Biochemist: The target is a bacterial HNH endonuclease, possibly just one domain: MAMARHKSRRDFLTGEDFLKAEREKARKLRQTKWWRRKCASGICYYCGRKFKPSELTMDHLIPLAQGGKSVRENLVPACKECNNKKKYLMPWEWDEYLARLKGGTNES

The starting nanobody, numbered sequentially along its chain, is: QVQLQESGGGLVQAGGSLRLSCAASGNISSILAVGWYRQAPGKEREFVAGIYGSITKYADSVKGRFTISRDNAKNTVYLQMNSLKPEDTAVYYCAAWIDRGGSKYWGQGTQVTVSS

Predicted starting complex, target first:
Amino acid sequence: MAMARHKSRRDFLTGEDFLKAEREKARKLRQTKWWRRKCASGICYYCGRKFKPSELTMDHLIPLAQGGKSVRENLVPACKECNNKKKYLMPWEWDEYLARLKGGTNES
Amino acid sequence: QVQLQESGGGLVQAGGSLRLSCAASGNISSILAVGWYRQAPGKEREFVAGIYGSITKYADSVKGRFTISRDNAKNTVYLQMNSLKPEDTAVYYCAAWIDRGGSKYWGQGTQVTVSS
Repeated sequence: MAMARHKSRRDFLTGEDFLKAEREKARKLRQTKWWRRKCASGICYYCGRKFKPSELTMDHLIPLAQGGKSVRENLVPACKECNNKKKYLMPWEWDEYLARLKGGTNES
Repeated sequence: QVQLQESGGGLVQAGGSLRLSCAASGNISSILAVGWYRQAPGKEREFVAGIYGSITKYADSVKGRFTISRDNAKNTVYLQMNSLKPEDTAVYYCAAWIDRGGSKYWGQGTQVTVSS
């Protein structure tokens, strides 16, 4: 019963096992001095706007769903808005989004 | 760290074809996506086509006429341009994204001129 469940789950959910492991690595990295220092300025990596350090999330430049790993070269502080938008936009759409933010800096 | 060089531009009659190349060098393993943009005199630079993994996207004005493809062995992205029109006249630039954070490199551009 358990072996069949694990084998079946592994066969269909291999991507879930990778994601689970990488999320755990990211969780550990969030507790390091390195990450706290990276958030200290409060600057969202993507939009450049300033936030409280506690409002910045850890974001993967290459998403976990696309095979990105939880290593420091792939991890940046991001505000919630940018993190959410990044999930769904192609790079060229993402550039348009960021350009609109820069061009509309008078909007709060 | 990444350098891009476009080639393949030139003068072509309306209805003709050209294939543009974007050759990458430097830290090319970091490239996630490549796109083509174009800029006609007096106009803003505009998106033409992009490739990200197996996903391709085209501007409406070029759909069905242009095809983007990638040859990873040659570190080169191509833009096959068929059924060219005078309004396709522009400097064509390739861009490479090395992450989803806006780190992007541009080539110097290649001129495409379509005569009627």

Every structure and binding effect here is computed rather than measured.

Suppose Y52N/S103K/K104R is introduced into the binder. What happens to binding?

Structural biologist: Probably little change, so the starting design remains the current lead. In CDR2, Tyr52 lies against the target's Met90, Pro91 and Trp92; the smaller asparagine loses Pro91, and the pose shifts. In CDR3, position 103 makes no steady contact either way, while arginine preserves Lys104's salt bridge to the target's Asp95.

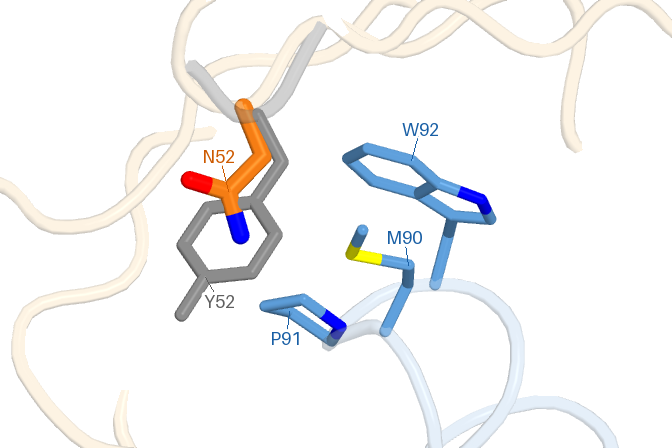
Y52N near the target's Met90, Pro91 and Trp92, with the old side chain gray, the new one orange and target residues blue. Dashes in these pictures mark polar contacts in a single prediction; only those that persist from model to model count as bonds in the text.

Biochemist: Evaluate I51Y: better binder, worse or equivalent?

Structural biologist: Better, by prediction, and it becomes the current lead. This CDR2 position only grazes the target's Trp92 with either side chain. However, the binder's Tyr52 now reaches the target's Gln66, and its Arg100 meets Pro91, suggesting an indirect effect on how the loops sit.

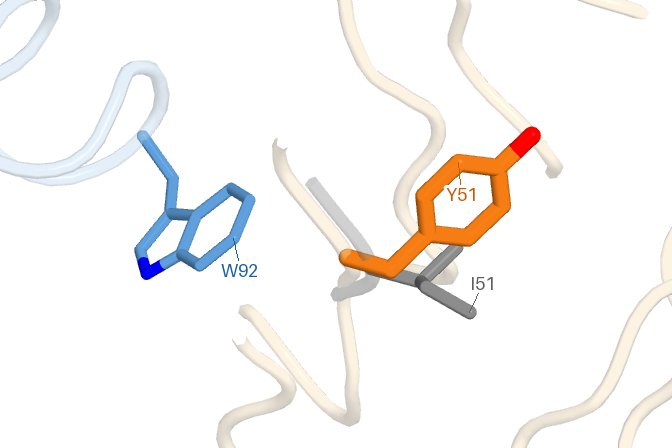
I51Y beside the target's Trp92.

Biochemist: Would K57E/G101A hurt the binder's grip?

Structural biologist: Yes, it is expected to weaken binding. In CDR2, Lys57 rests on the target's Met90 and Trp92. Glutamate hydrogen-bonds to Trp92 but leaves Met90 and sits near the like-charged Glu93. In CDR3, alanine meets the target's Tyr46, which Gly101 only brushes. The pose shifts and the contacts gained with I51Y disappear; either mutation could be responsible.

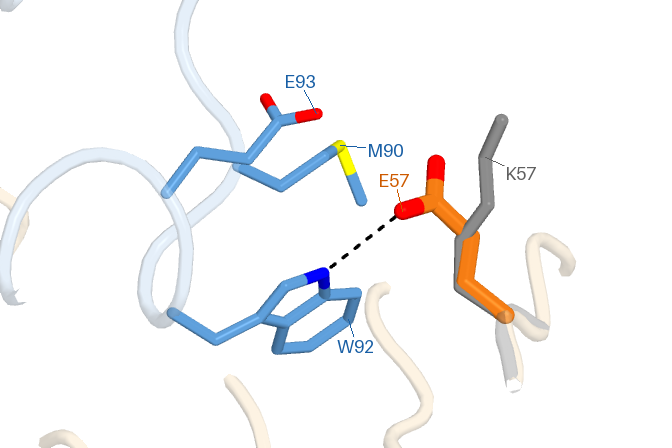
K57E with the target's Met90, Trp92 and Glu93.

Biochemist: Rank L32Y/Y51L against the current lead. Which is predicted to bind more strongly?

Structural biologist: The current lead, by a wide predicted margin. In CDR1, Leu32 touches the target's Ile62 and Gln66, whereas tyrosine lies against Pro91 instead. Leu51 stays at the fringe of the target's Trp92. The binder repositions, and its Arg100 loses the target's Pro91.

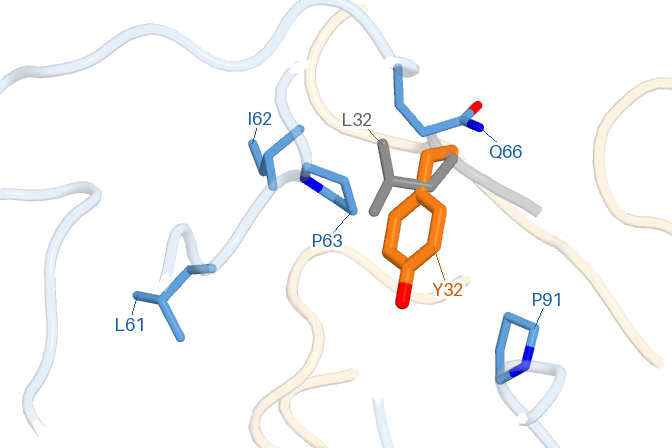
L32Y among the target's Ile62, Gln66 and Pro91.

Biochemist: How does L32Y alone stack up?

Structural biologist: Behind the current lead in predicted binding. Tyr32 keeps the target's Gln66 but trades Ile62 for Pro91. Although the binder's Lys57 gains a salt bridge to Glu93, its Tyr52 loses Gln66 and its Arg100 loses Pro91. The ring may crowd these neighbors. The milder drop suggests Y51L adds to the previous trial's loss.

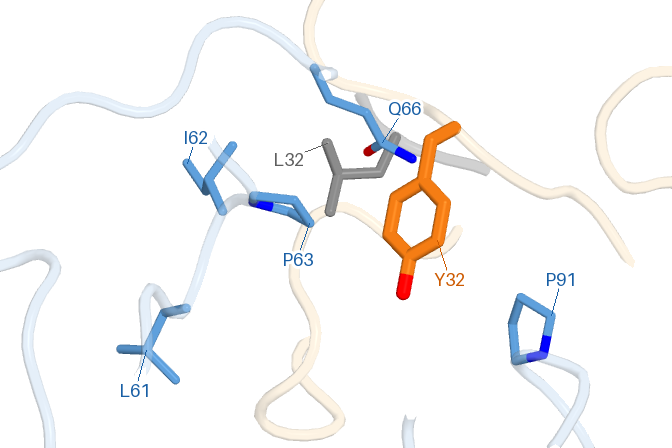
L32Y with the target's Ile62, Gln66 and Pro91.

Biochemist: Suppose we introduce L32I/I55Q. What happens?

Structural biologist: Binding likely improves, making this the current lead. Ile32 retains the target's Gln66 while giving up Ile62. In CDR2, glutamine leans on the target's Met90 as Ile55 does, but offers a polar tip to water. The binder's Lys57 also pairs with the target's Glu93. Neither mutation can be credited separately.

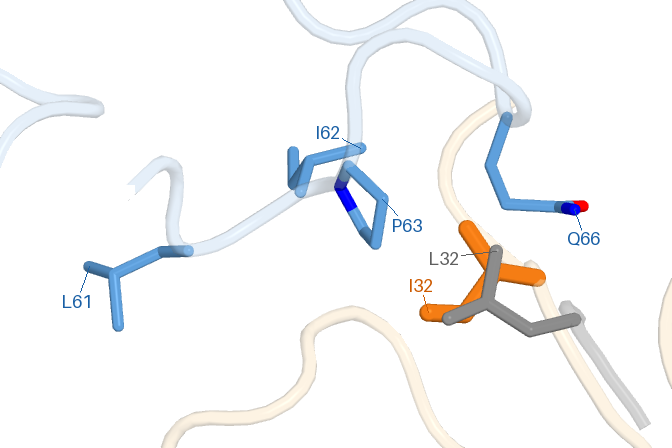
L32I near the target's Ile62 and Gln66.

Biochemist: Is Y51F/Y52R/D99N better, worse or equivalent?

Structural biologist: Predicted to be far worse, with no reliable placement on the target. The binder loses Tyr51's hydroxyl, the Tyr52 ring spanning the target's Gln66, Met90, Pro91 and Trp92, and the charge of CDR3's Asp99 beside the target's Leu61. Arginine may suit that largely nonpolar patch poorly, but the causes are entangled.

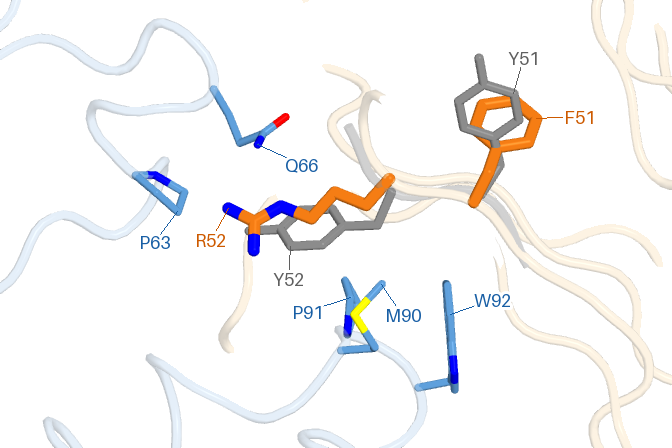
Y52R and Y51F laid onto the earlier pose, near the target's Gln66, Met90, Pro91 and Trp92.

Biochemist: Would K57F loosen the grip?

Structural biologist: Yes, modelled binding weakens. Phenylalanine keeps the target's Trp92 and adds Met90, but cannot form lysine's salt bridge to Glu93. The binder's Gln55 also loses Met90, so the ring may simply displace a neighbor while sacrificing a polar interaction.

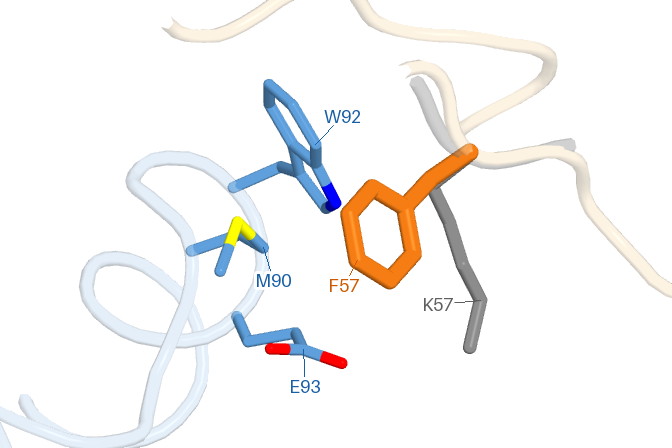
K57F with the target's Met90, Trp92 and Glu93.

Biochemist: Which is expected to bind more strongly, V34F/K57Y or the current lead?

Structural biologist: The current lead appears much stronger in the predictions. Like phenylalanine, Tyr57 covers the target's Met90 and Trp92, while the salt bridge and the binder's Gln55 contact vanish. Position 34 in CDR1 hardly reaches the target before or after. Its added bulk might disturb the nanobody itself, but the contacts don't explain the larger drop.

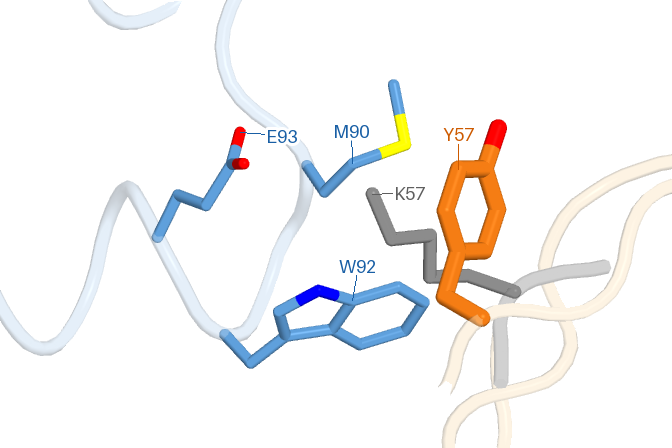
K57Y with the target's Met90, Trp92 and Glu93.

Biochemist: Where does G101W stand against the current lead?

Structural biologist: Far behind, the predictions say. Where glycine makes only glancing contact, tryptophan spreads over the target's Tyr46, Leu61, Pro63, Lys86 and Trp94, and its backbone hydrogen-bonds to Trp94. But the binder's Ile32 and Tyr52 lose the target's Gln66, and its Asp99 loses Leu61. The big ring seems to win its place at the other residues' expense.

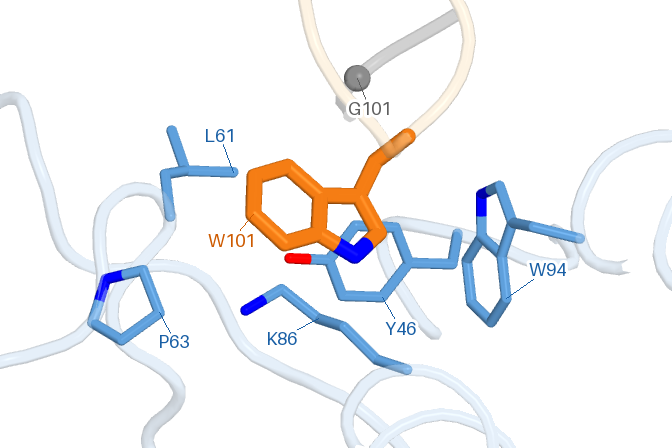
G101W among the target's Tyr46, Leu61, Pro63, Lys86 and Trp94.

Biochemist: Suppose Y52I goes in. What follows?

Structural biologist: Binding probably weakens sharply. Isoleucine holds the target's Met90 and Pro91 but misses Gln66 and Trp92. The binder's Asp99 picks up the target's Ile62, while its Lys57 loses the Glu93 salt bridge. Hydrophobicity alone seems insufficient here without the ring's reach.

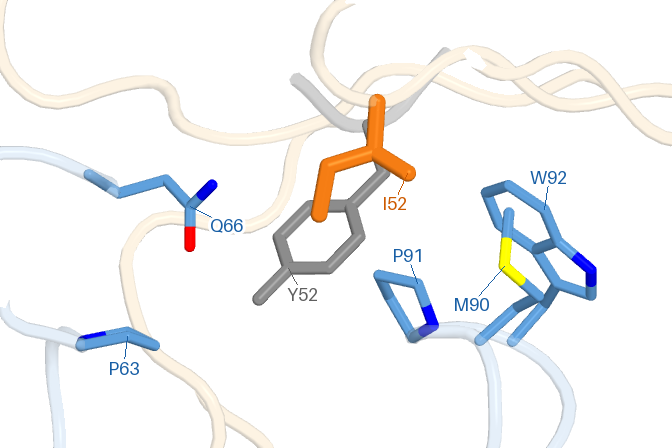
Y52I near the target's Gln66, Met90, Pro91 and Trp92.

Biochemist: Evaluate Y52A: better, worse or equivalent?

Structural biologist: A much worse binder in the model, with no convincing bound arrangement. A methyl group presumably cannot cover the target surface from Gln66 to Trp92. Asparagine's tolerance in the first trial is a caveat, though it comes with other mutations and a shifted pose.

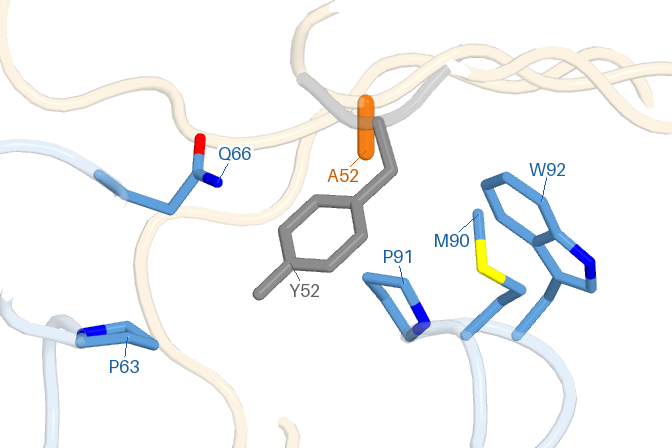
Y52A laid onto the earlier pose, near the target's Gln66, Met90, Pro91 and Trp92.

Biochemist: Would K57E/R100M/K104A hurt binding?

Structural biologist: No, it should improve it, and this becomes the current lead. Like Arg100, methionine nestles among the target's Pro63, Lys86, Pro91 and Trp94, its backbone hydrogen-bonding to Leu61 and Trp94. It gives up arginine's hydrogen bond to the target's Leu89 backbone, but removes a positive charge near Lys86, which may help. Glu57 hydrogen-bonds to the target's Trp92, despite nearby Glu93, and Ala104 scarcely reaches Asp95. The salt bridges to Glu93 and Asp95 thus appear dispensable in this combination, though no single mutation earns the credit.

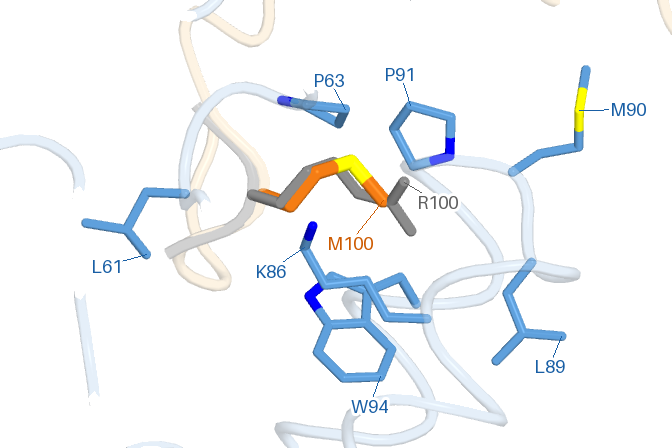
R100M among the target's Leu61, Pro63, Lys86, Leu89, Pro91 and Trp94.

Biochemist: Rank Y52F/Q55K against the current lead. Which is stronger in the model?

Structural biologist: Neither; predicted binding is equivalent, so the current lead stays. Phenylalanine preserves tyrosine's contacts with the target's Gln66, Met90, Pro91 and Trp92, suggesting the ring matters more than the hydroxyl. Lysine rests against the target's Met90 just as Gln55 does.

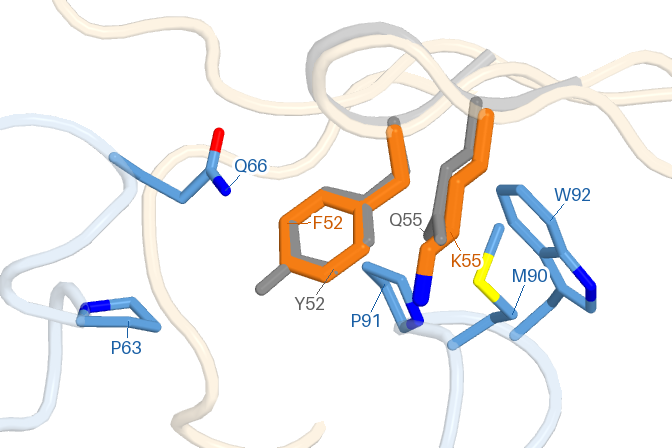
Y52F and Q55K near the target's Gln66, Met90, Pro91 and Trp92.

Biochemist: How does M100F stack up?

Structural biologist: Behind the current lead, as computed. Phenylalanine touches the same target residues and keeps the backbone hydrogen bonds, so the contacts don't explain the loss. Perhaps a flexible, unbranched chain fits between the target's prolines and Trp94 more comfortably than a rigid ring.

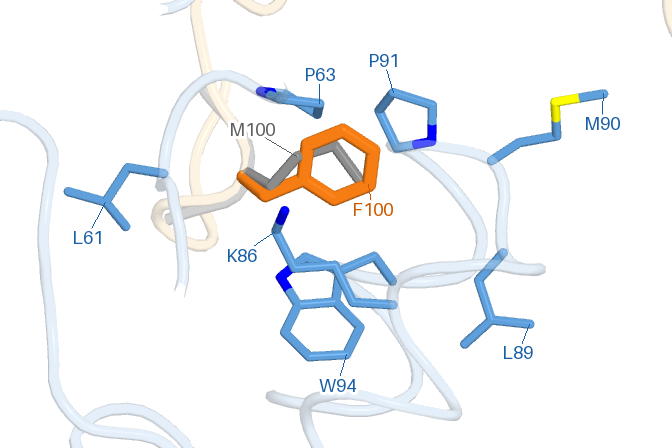
M100F among the target's Pro63, Lys86, Pro91 and Trp94.

Biochemist: Suppose we make M100L/S103Y. What happens to binding?

Structural biologist: It likely falls steeply, and the predicted complex becomes uncertain. Leucine puts a shorter, branched chain in Met100's site, and tyrosine adds bulk where Ser103 just skims the target's Asp95. Either might unsettle CDR3.

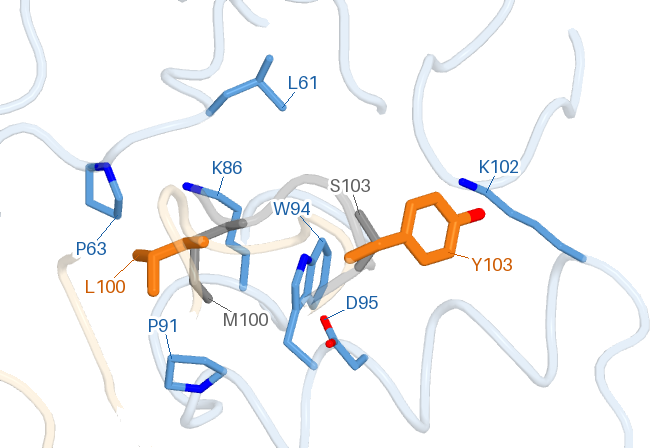
M100L and S103Y laid onto the earlier pose, near the target's Pro63, Lys86, Pro91, Trp94 and Asp95.

Biochemist: Is G53D/D99E better, worse or equivalent?

Structural biologist: Expected to be far worse, without a trustworthy pose. Gly53, at the edge of the target's Gln66, gains a charged side chain that could restrict CDR2's backbone. Glutamate lengthens Asp99 against the target's Leu61. Their separate effects are unknown.

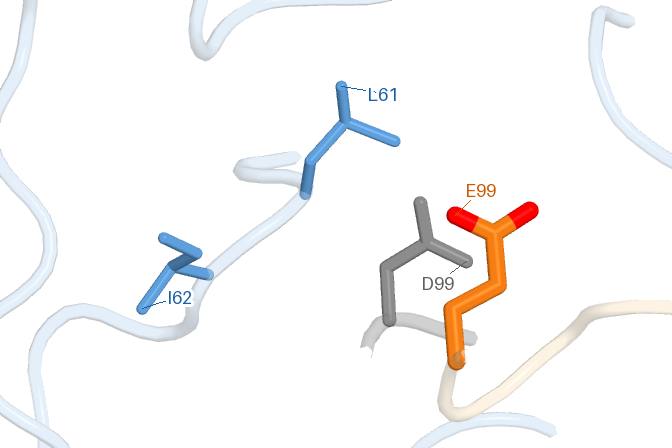
D99E near the target's Leu61 and Ile62.

Biochemist: Would Y52N/W97Y hurt the grip?

Structural biologist: Yes, severely by prediction, leaving no dependable binding geometry. Besides removing Tyr52's ring, it shrinks CDR3's Trp97, which lies across the target's Pro91, Trp92 and Asp95 and hydrogen-bonds to Asp95. Altering both aromatics may leave that patch poorly covered, though W97Y is never tested alone.

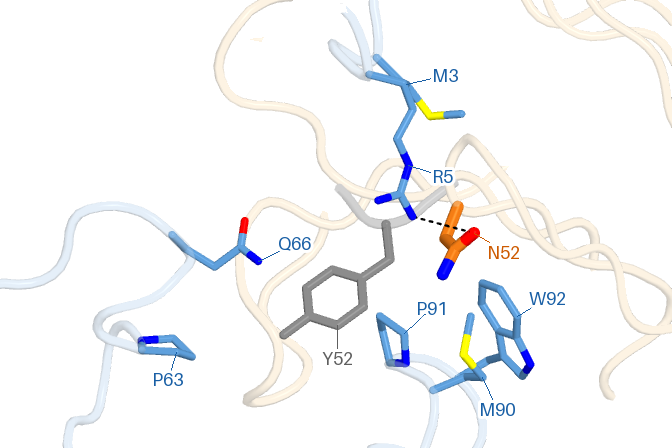
Y52N near the target's Gln66, Met90, Pro91 and Trp92.

Biochemist: Which design is best overall?

Structural biologist: The one carrying L32I/I51Y/I55Q/K57E/R100M/K104A, with a confidently modelled interface and far better predicted binding than the start: QVQLQESGGGLVQAGGSLRLSCAASGNISSIIAVGWYRQAPGKEREFVAGYYGSQTEYADSVKGRFTISRDNAKNTVYLQMNSLKPEDTAVYYCAAWIDMGGSAYWGQGTQVTVSS

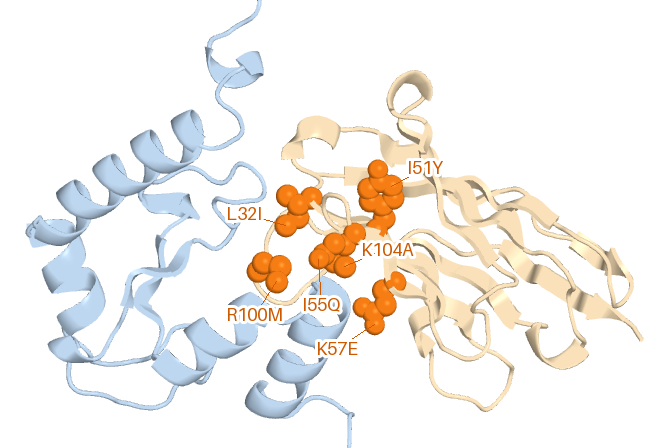
The final complex, with the target pale blue, the binder pale orange and side chains that differ from the start as orange spheres.

Biochemist: So what does this target want from a binder?

Structural biologist: The predictions favor aromatic cover for the target's Met90, Pro91 and Trp92: tyrosine or phenylalanine at binder position 52, alongside Trp97, Ala33 and the framework's Phe47. They favor a flexible, unbranched chain such as methionine at 100, among the target's Pro63, Lys86, Pro91 and Trp94, with backbone hydrogen bonds to Leu61 and Trp94.

Around that core, they favor an aliphatic residue at binder position 32, Tyr51 as indirect support, and a polar residue at 57, with the preferred charge depending on context. Position 55 looks tolerant, and Asp99, Gly53 and Gly101 seem safest left alone. They disfavor rings at 32, 57, 100 and 101, and isoleucine or alanine at 52. Extra contacts from one bulky side chain appear to be a poor trade when its neighbors lose theirs.